The target was a peptidase inhibitor from Streptomyces, or possibly a single domain of that protein, and the binder was a nanobody of 120 residues. Every structure described here was computed, and every verdict on binding came from a prediction about the interface, never from a measurement.

Target sequence: MRMRLFALLGATLIATLPLTTQTASAATRCASGKICTWQKADFGGTKHTYGKDNGCYPRSGRSVSNQSGKLITVYKDASCYGSHFDIKPGHYSDKTPWPVKSMAVWG

Starting nanobody: DVQLVESGGGLVQAGGSLGLSCAASGTSSKIFPMGWYRQAPGKQREMVATSYTGGATEYADSAKGRFTISRDNAKNTVYLQMNSLKPEDTAVYYCNYLGFISRPSLKRYWGQGTQVTVSS

Modelled complex:
């Protein structure tokens, strides 16, 4: 009988799902040309959407998506100060190491 | 090169008011933050108020409701109006300008500082 058991089903399902089905939902996506932050890690909680003009901004979050086409830097302290790291165009952070308090957008 | 010149510091009684100004030269960029930090003896320098790109402002909790930052883009000057001053506001106040040197480099410029002393 065990042909109907077909272990192929299980392997095929699991092997493909992590890469394709784990893409963010529409609520977690960040539109082209925008920068998005979320209150919680993993693109959860309140979402804020921002434009891409160069500068330093008081922007907060625990997850960040950079779809602006520009380099951004997120900072632990206000006024683009303190601990920081870069998020390249098209990239994101699903959990920043600390709550972000400010962000620089580079031209 | 960017240079920052603070003025307006001095001695004032508790409950009084004082206005600081900081003129920036060597830059024409009005889209970058300018602001005020302060440092009391034995303490770390802390943000007091920042005028961000686009005109948004931010204040330390200790300054909210008492201090107002404003900016004159034509003069490339930032102001800090300090009202209801308390002895704990005693510190050297530093002007700060955040300049984009080249991507991704960012440089903070500081003034020499101006002393604010609030007597009880």
């Amino acid at each position: 009988m065990r042909m109907r058991l077909f272990a192929l089903l299980g392997a095929t399902l699991i092997a493909t799902l992590p890469l394709t089905t784990q893409t963010a939902s529409a609520a977690t996506r960040c539109a082209s040309g925008k920068i998005c932050t979320w209150q919680k890690a993993d693109f959860g909680g309140t979402k804020h959407t921002y434009g891409k003009d160069n500068g330093c901004y008081p922007r907060s979050g625990r997850s960040v998506s950079n779809q602006s086409g520009k380099l951004i830097t997120v900072y632990k302290d206000a006024s683009c100060y303190g601990s920081h790291f870069d998020i390249k165009p098209g990239h994101y952070s699903d959990k920043t190491p600390w709550p972000v308090k400010s962000m620089a957008v580079w031209g | 090169d960017v240079q920052l010149v603070e003025s307006g510091g001095g001695l004032v009684q508790a409950g009084g008011s004082l206005g600081l100004s900081c003129a920036a030269s060597g830059t024409s960029s009005k889209i970058f933050p300018m602001g005020w930090y302060r440092q009391a003896p034995g303490k770390q320098r802390e943000m007091v108020a920042t005028s961000y790109t686009g005109g948004a402002t931010e204040y330390a909790d200790s300054a909210k409701g008492r201090f107002t930052i404003s900016r004159d883009n034509a003069k490339n000057t930032v102001y800090l109006q300090m009202n209801s001053l308390k002895p704990e506001d005693t510190a050297v106040y530093y002007c700060n300008y955040l300049g984009f040197i080249s991507r991704p480099s960012l440089k903070r410029y500081w003034g020499q500082g101006t002393q604010v002393t609030v007597s009880s």

The site combined strands and loops. Target residues G55 to P58 formed a stretch of strand just after N54, while one loop carried A78 to Y81 and another W106 and G107. The starting nanobody could not be placed on the target with confidence. Each step altered the best design so far, called the incumbent, and was judged against it. Residues are numbered sequentially along each chain, without an antibody numbering scheme.

The first step was F32W, in the binder's CDR1, and the predicted result was an improvement in binding. A credible complex emerged, with W32 resting against the target's G55, C56 and W106. Glycine leaves the neighbouring backbone exposed, and the broad indole ring may have covered that surface better than a phenyl ring could. This variant became the incumbent.

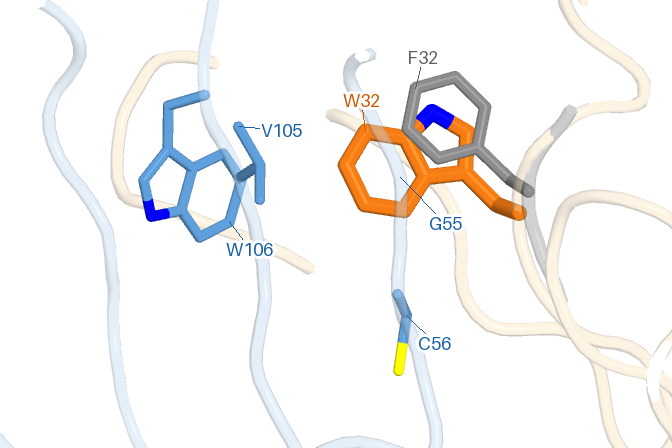
F32W beside target G55, C56 and W106, with the old side chain in gray, the new one in orange and target residues in blue. Dashes in these pictures mark polar contacts in a single prediction; the discussion ignores those that don't recur across predictions.

Upon G54D in CDR2, the complex was predicted to form less readily. The binder's G54 had made no consistent contact, yet with aspartate there the pose became uncertain. Glycine can adopt backbone angles that other residues resist, so its value may have lain in shaping the loop.

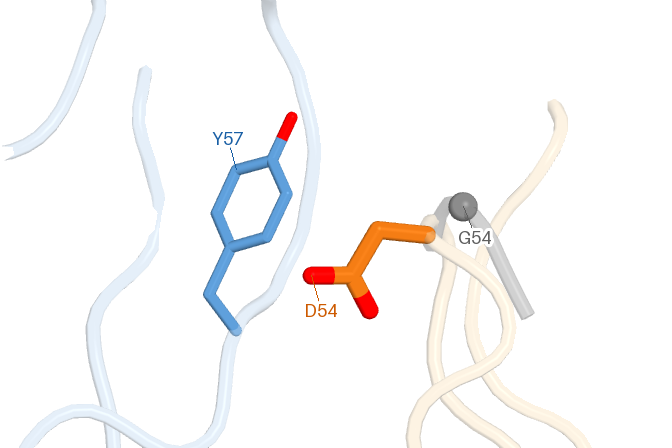
G54D with target Y57.

For the variant combining G54D with P104L in CDR3, predicted affinity went down. Binder D54 reached the target's Y57, but L104 gave up the proline's contact with target W106. In CDR1, W32 shifted from W106 to target N54, which I31 no longer touched, and binder R108 lost a hydrogen bond to target Y81. The step could not apportion the loss between the substitutions.

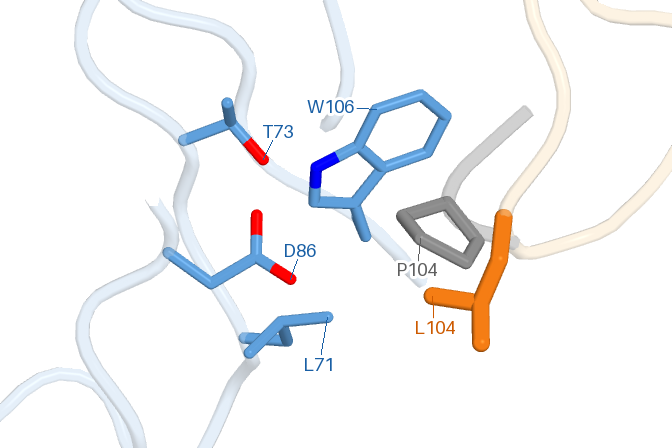
P104L with target L71 and W106.

Once E58T in CDR2 and S105K in CDR3 were made, the binder was expected to grip the target more tightly than the incumbent did. Binder E58 had only grazed the target's P58 and A78, whereas T58 settled against P58, plausibly because a short, partly nonpolar side chain suits a proline ring. K105, like the serine before it, merely brushed target W106. The gain came although target Y81 lost its contact with binder Y37 and its hydrogen bond with R108. Neither substitution could be credited alone, and both joined F32W in the incumbent.

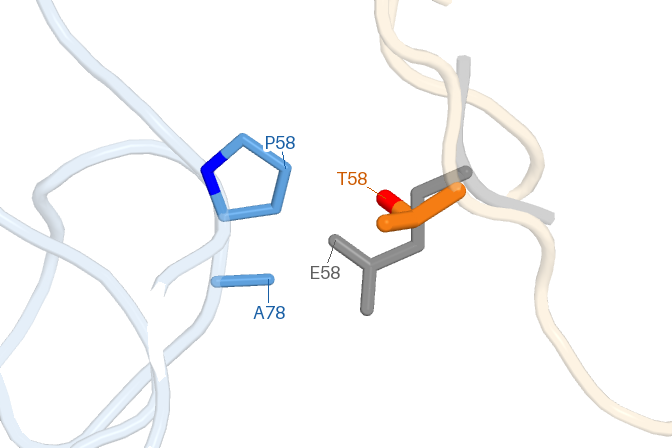
E58T with target P58 and A78.

When the binder took on A56S in CDR2 and F100R in CDR3, the computed result was a loss of binding. S56 still met the target's P58 and R100 still met its W106, so the contacts alone gave no explanation. Both substitutions did put more polar groups against ring surfaces, where the cost of shedding water may have gone unrepaid.

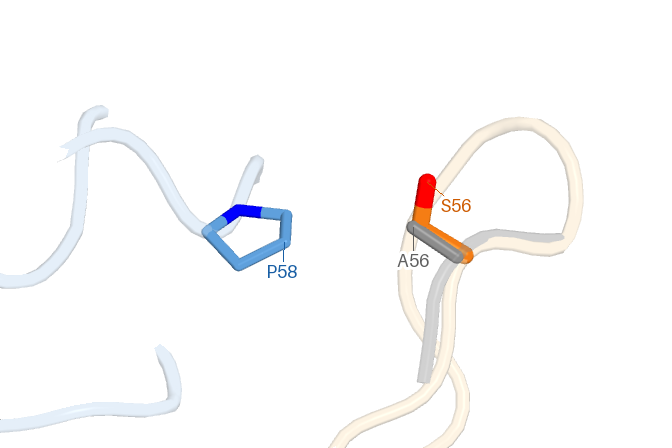
A56S with target P58.

With P33Y in CDR1 and T53Y in CDR2, the complex was predicted to form far less readily, and no reliable pose remained. Binder P33 had lain against the target's C56. T53 had fitted between target G55 and Y57, hydrogen bonding to the backbone of C56 through both its own backbone and its side chain. Two bulky rings probably crowded this close approach, although their effects were not separated here.

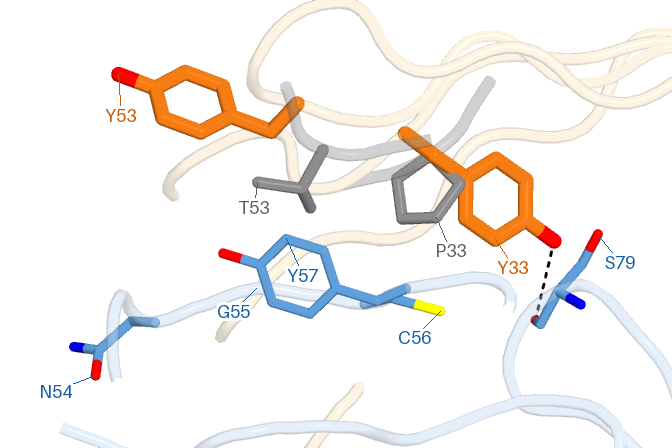
T53Y and P33Y with target G55, C56 and Y57.

Predicted affinity for the variant adding only P104L went down. Leucine touched the target's L71 and W106, just as proline did in the current incumbent, but the neighbouring binder residue R103 lost its contact with W106. The proline's rigidity may have helped hold CDR3 in shape against that tryptophan.

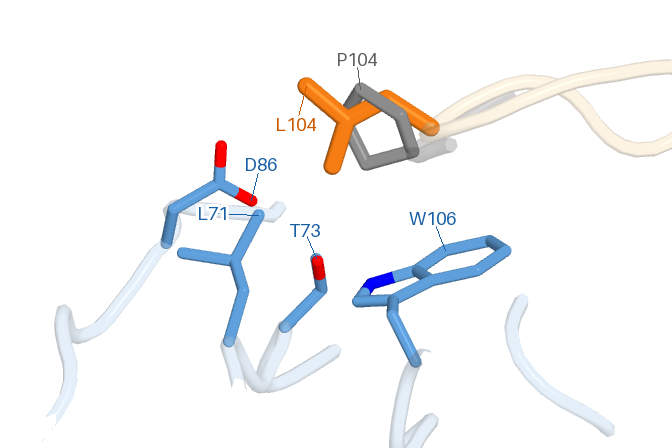
P104L with target L71 and W106.

Once G54D was made on the current incumbent, the binder was expected to hold the target more loosely. The aspartate lay against target Y57, while binder I31 parted from target N54. A carboxylate is a poor partner for an aromatic face, and the added contact apparently did not make up for the loss of glycine.

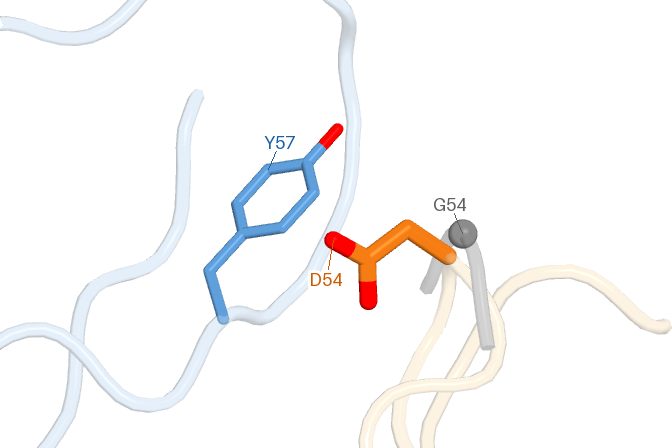
G54D with target Y57.

Introducing I31F and W32Y together in CDR1 brought a predicted loss of binding. F31 did not keep the isoleucine's contact with target N54. Y32 only skimmed G55, where tryptophan had spanned G55, C56 and W106, though binder L98 now reached C56. The pattern was consistent with a need for the larger ring at position 32, but I31F may have shared the blame.

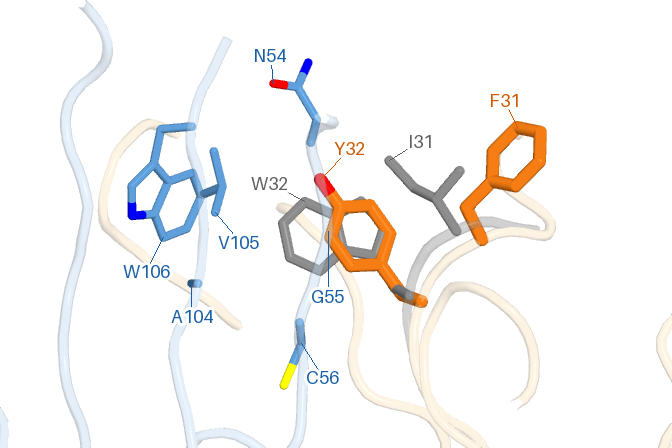
W32Y and I31F with target N54, G55, C56 and W106.

Upon F100W and R108I, both in CDR3, the modelled complex formed less readily. Binder W100 stayed against the target's W106. I108 kept the contact with target Y81 but could not reproduce the arginine's hydrogen bond to the backbone of S79, and binder T58 came away from target P58. Arginine offers both a surface for an aromatic ring and donors for a carbonyl, so losing the donors was a plausible, though unisolated, cause.

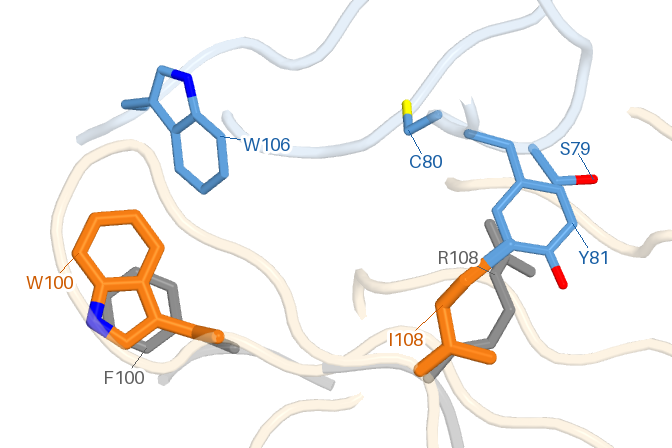
R108I and F100W with target S79, Y81 and W106.

For the A56N variant, predicted affinity fell. Binder N56 touched the target's P58 as alanine had, and no other contact changed. Together with the earlier variant containing serine, this suggested that a small nonpolar group best suited the proline ring, which offers a polar side chain nothing to bond with.

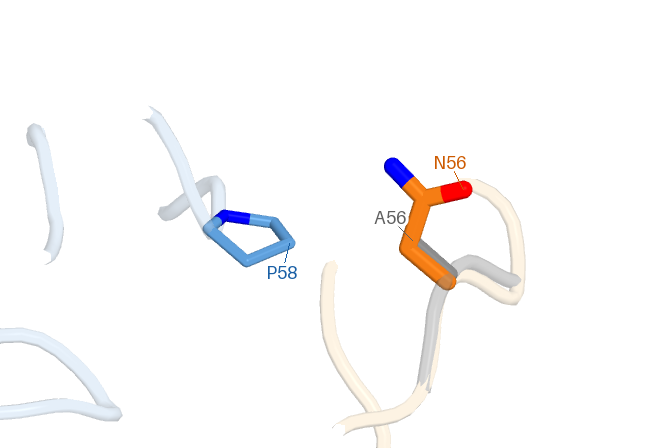
A56N with target P58.

With I31T and T53V in place, the binder was expected to grip far more loosely than the incumbent, and its position on the target became uncertain. Valine has nearly the shape of threonine but lacks the hydroxyl that had bonded to the backbone of target C56. That pointed to a role for the hydroxyl, although replacing I31, which had touched target N54, could also have contributed.

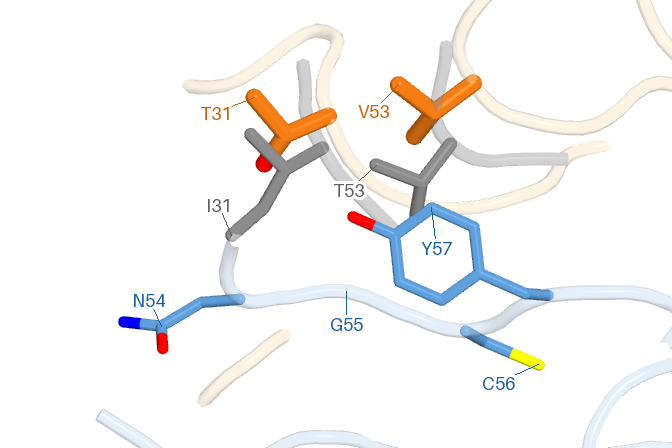
T53V and I31T with target N54, G55, C56 and Y57.

When the binder took on Y52L in CDR2, the predicted result was a large loss of binding. Y52 had bridged two parts of the target, lying against C56, Y57, P58 and S79 and hydrogen bonding to the backbone of S79. Leucine retained only the contacts with P58 and S79, without the bond. Binder T58 also left P58, while I31 picked up target G55. Nonpolar bulk alone seemed unable to replace the ring and its hydroxyl.

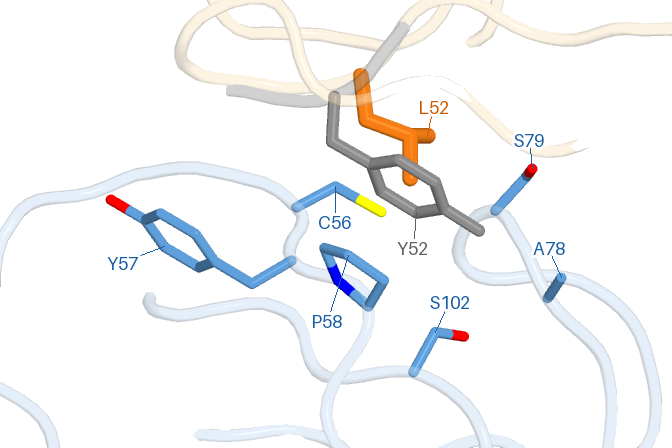
Y52L with target C56, Y57, P58 and S79.

Upon Y52E, the complex was computed to form far less readily, and no dependable pose was found. Glutamate has neither the tyrosine's flat surface nor its hydroxyl donor, and it would probably have buried a charge among uncharged target residues. Like leucine, it lacked the combination that this position appeared to need.

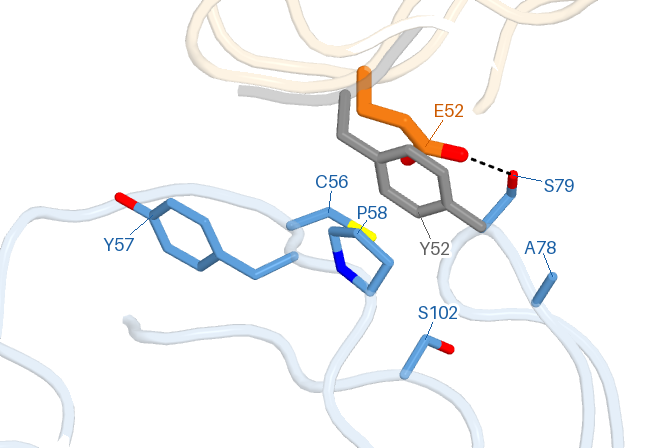
Y52E with target C56, Y57, P58 and S79.

Predicted affinity for the T53H variant went down. Histidine remained against the target's Y57 but lost G55 and the hydrogen bonds to C56. That even the backbone bond disappeared suggested that the larger side chain held CDR2 away from the target strand.

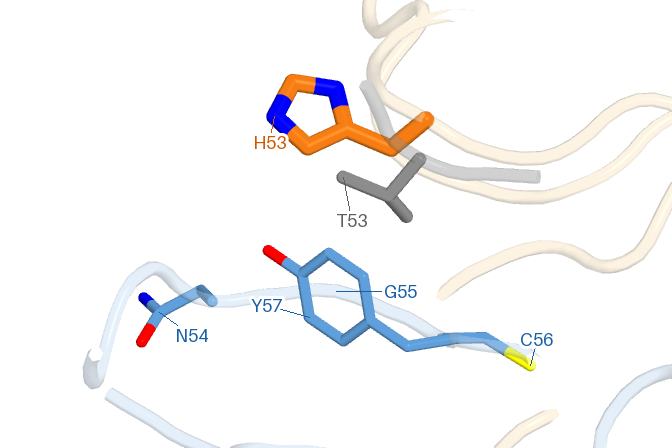
T53H with target G55, C56 and Y57.

Once P33V was made in CDR1, the binder was expected to grip the target far more tightly. Valine touched the target's C56 as proline had, and the contact changes lay elsewhere. Binder W32 took over target N54 from I31, and the framework residues Y37 and W110 both came against target Y81. Removing the proline's backbone constraint while keeping a compact nonpolar side chain may have let the whole nanobody seat better. P33V was carried into the incumbent.

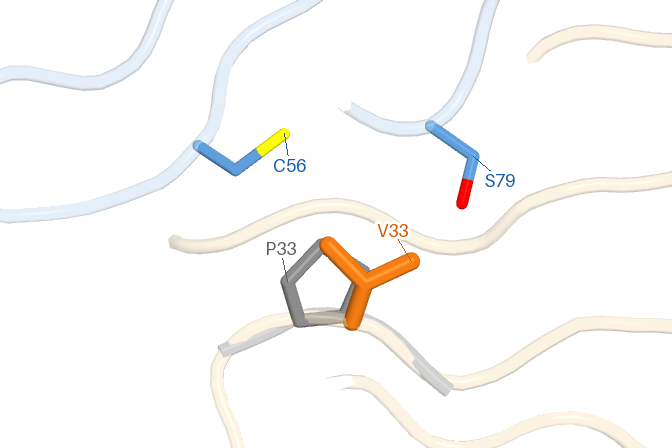
P33V with target C56 and S79.

Adding T53R to this incumbent gave a large predicted loss of binding. The arginine only grazed target N54, and the threonine's contacts and hydrogen bonds along the strand were gone. Binder V33 gained target S79, but R103 lost its hydrogen bond to the backbone of target G107. A long, charged side chain apparently could not fit where threonine had.

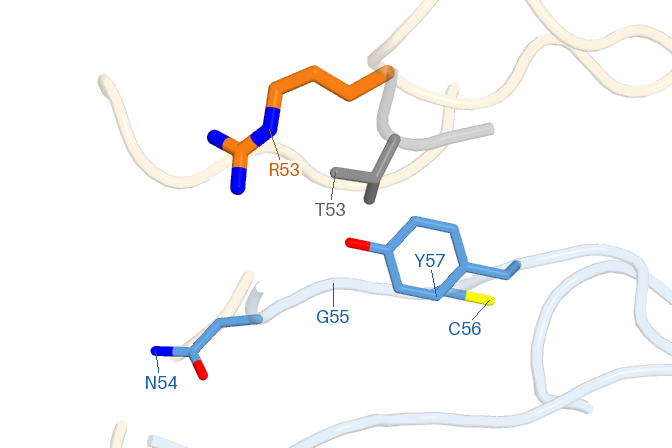
T53R with target N54, G55, C56 and Y57.

Upon T53Y, this time alone, the complex was predicted to form far less readily. The tyrosine found no lasting partner on the target, and binder W110 lost its contact with target Y81. A hydroxyl on a long ring seemed no substitute for one held close to the backbone.

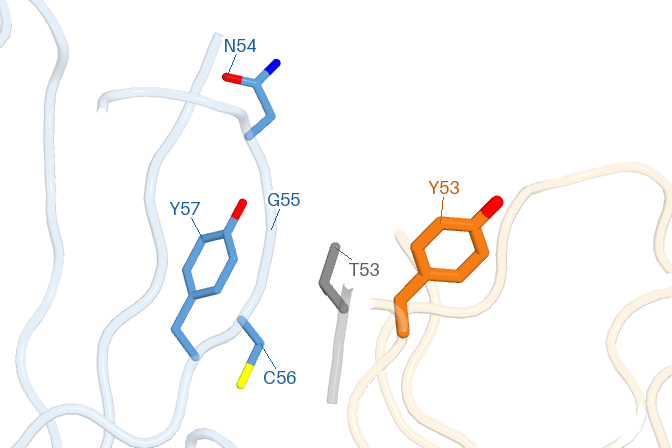
T53Y with target G55, C56 and Y57.

The best design overall carried F32W, P33V, E58T and S105K. It was predicted to bind far better than the starting nanobody, and its interface was modelled with confidence.

Final nanobody: DVQLVESGGGLVQAGGSLGLSCAASGTSSKIWVMGWYRQAPGKQREMVATSYTGGATTYADSAKGRFTISRDNAKNTVYLQMNSLKPEDTAVYYCNYLGFISRPKLKRYWGQGTQVTVSS

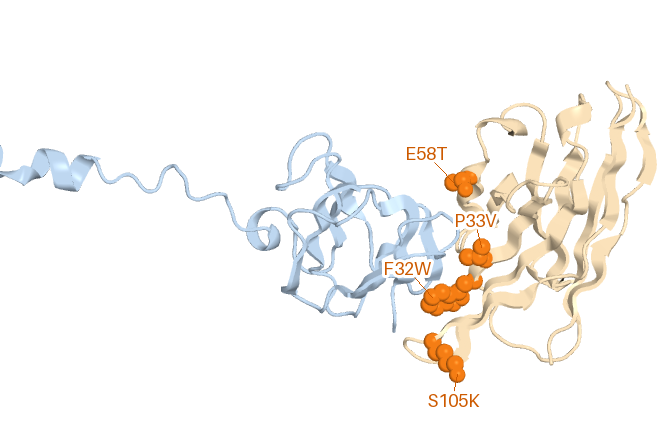
The final complex, with the target in pale blue, the binder in pale orange and the side chains that differ from the start as orange spheres.

The predictions favored a close fit to the target strand from G55 to P58. On the binder, this meant threonine at 53 to bond with the backbone of target C56, tyrosine at 52 to bridge the strand and S79, tryptophan at 32 to reach across to W106, and a compact valine at 33. Alanine at 56 and threonine at 58 suited target P58, although the latter was tested only alongside S105K. On the flanks, binder F100, R103, P104 and L106 gathered around target W106, while Y37, R108 and W110 met Y81, with R108 also bonding to the backbone of S79 and C80. The predictions most strongly disfavored replacing the binder's Y52 or T53. They also weighed against aspartate at 54, polar groups at 56 and leucine at 104, even where those side chains still touched the target.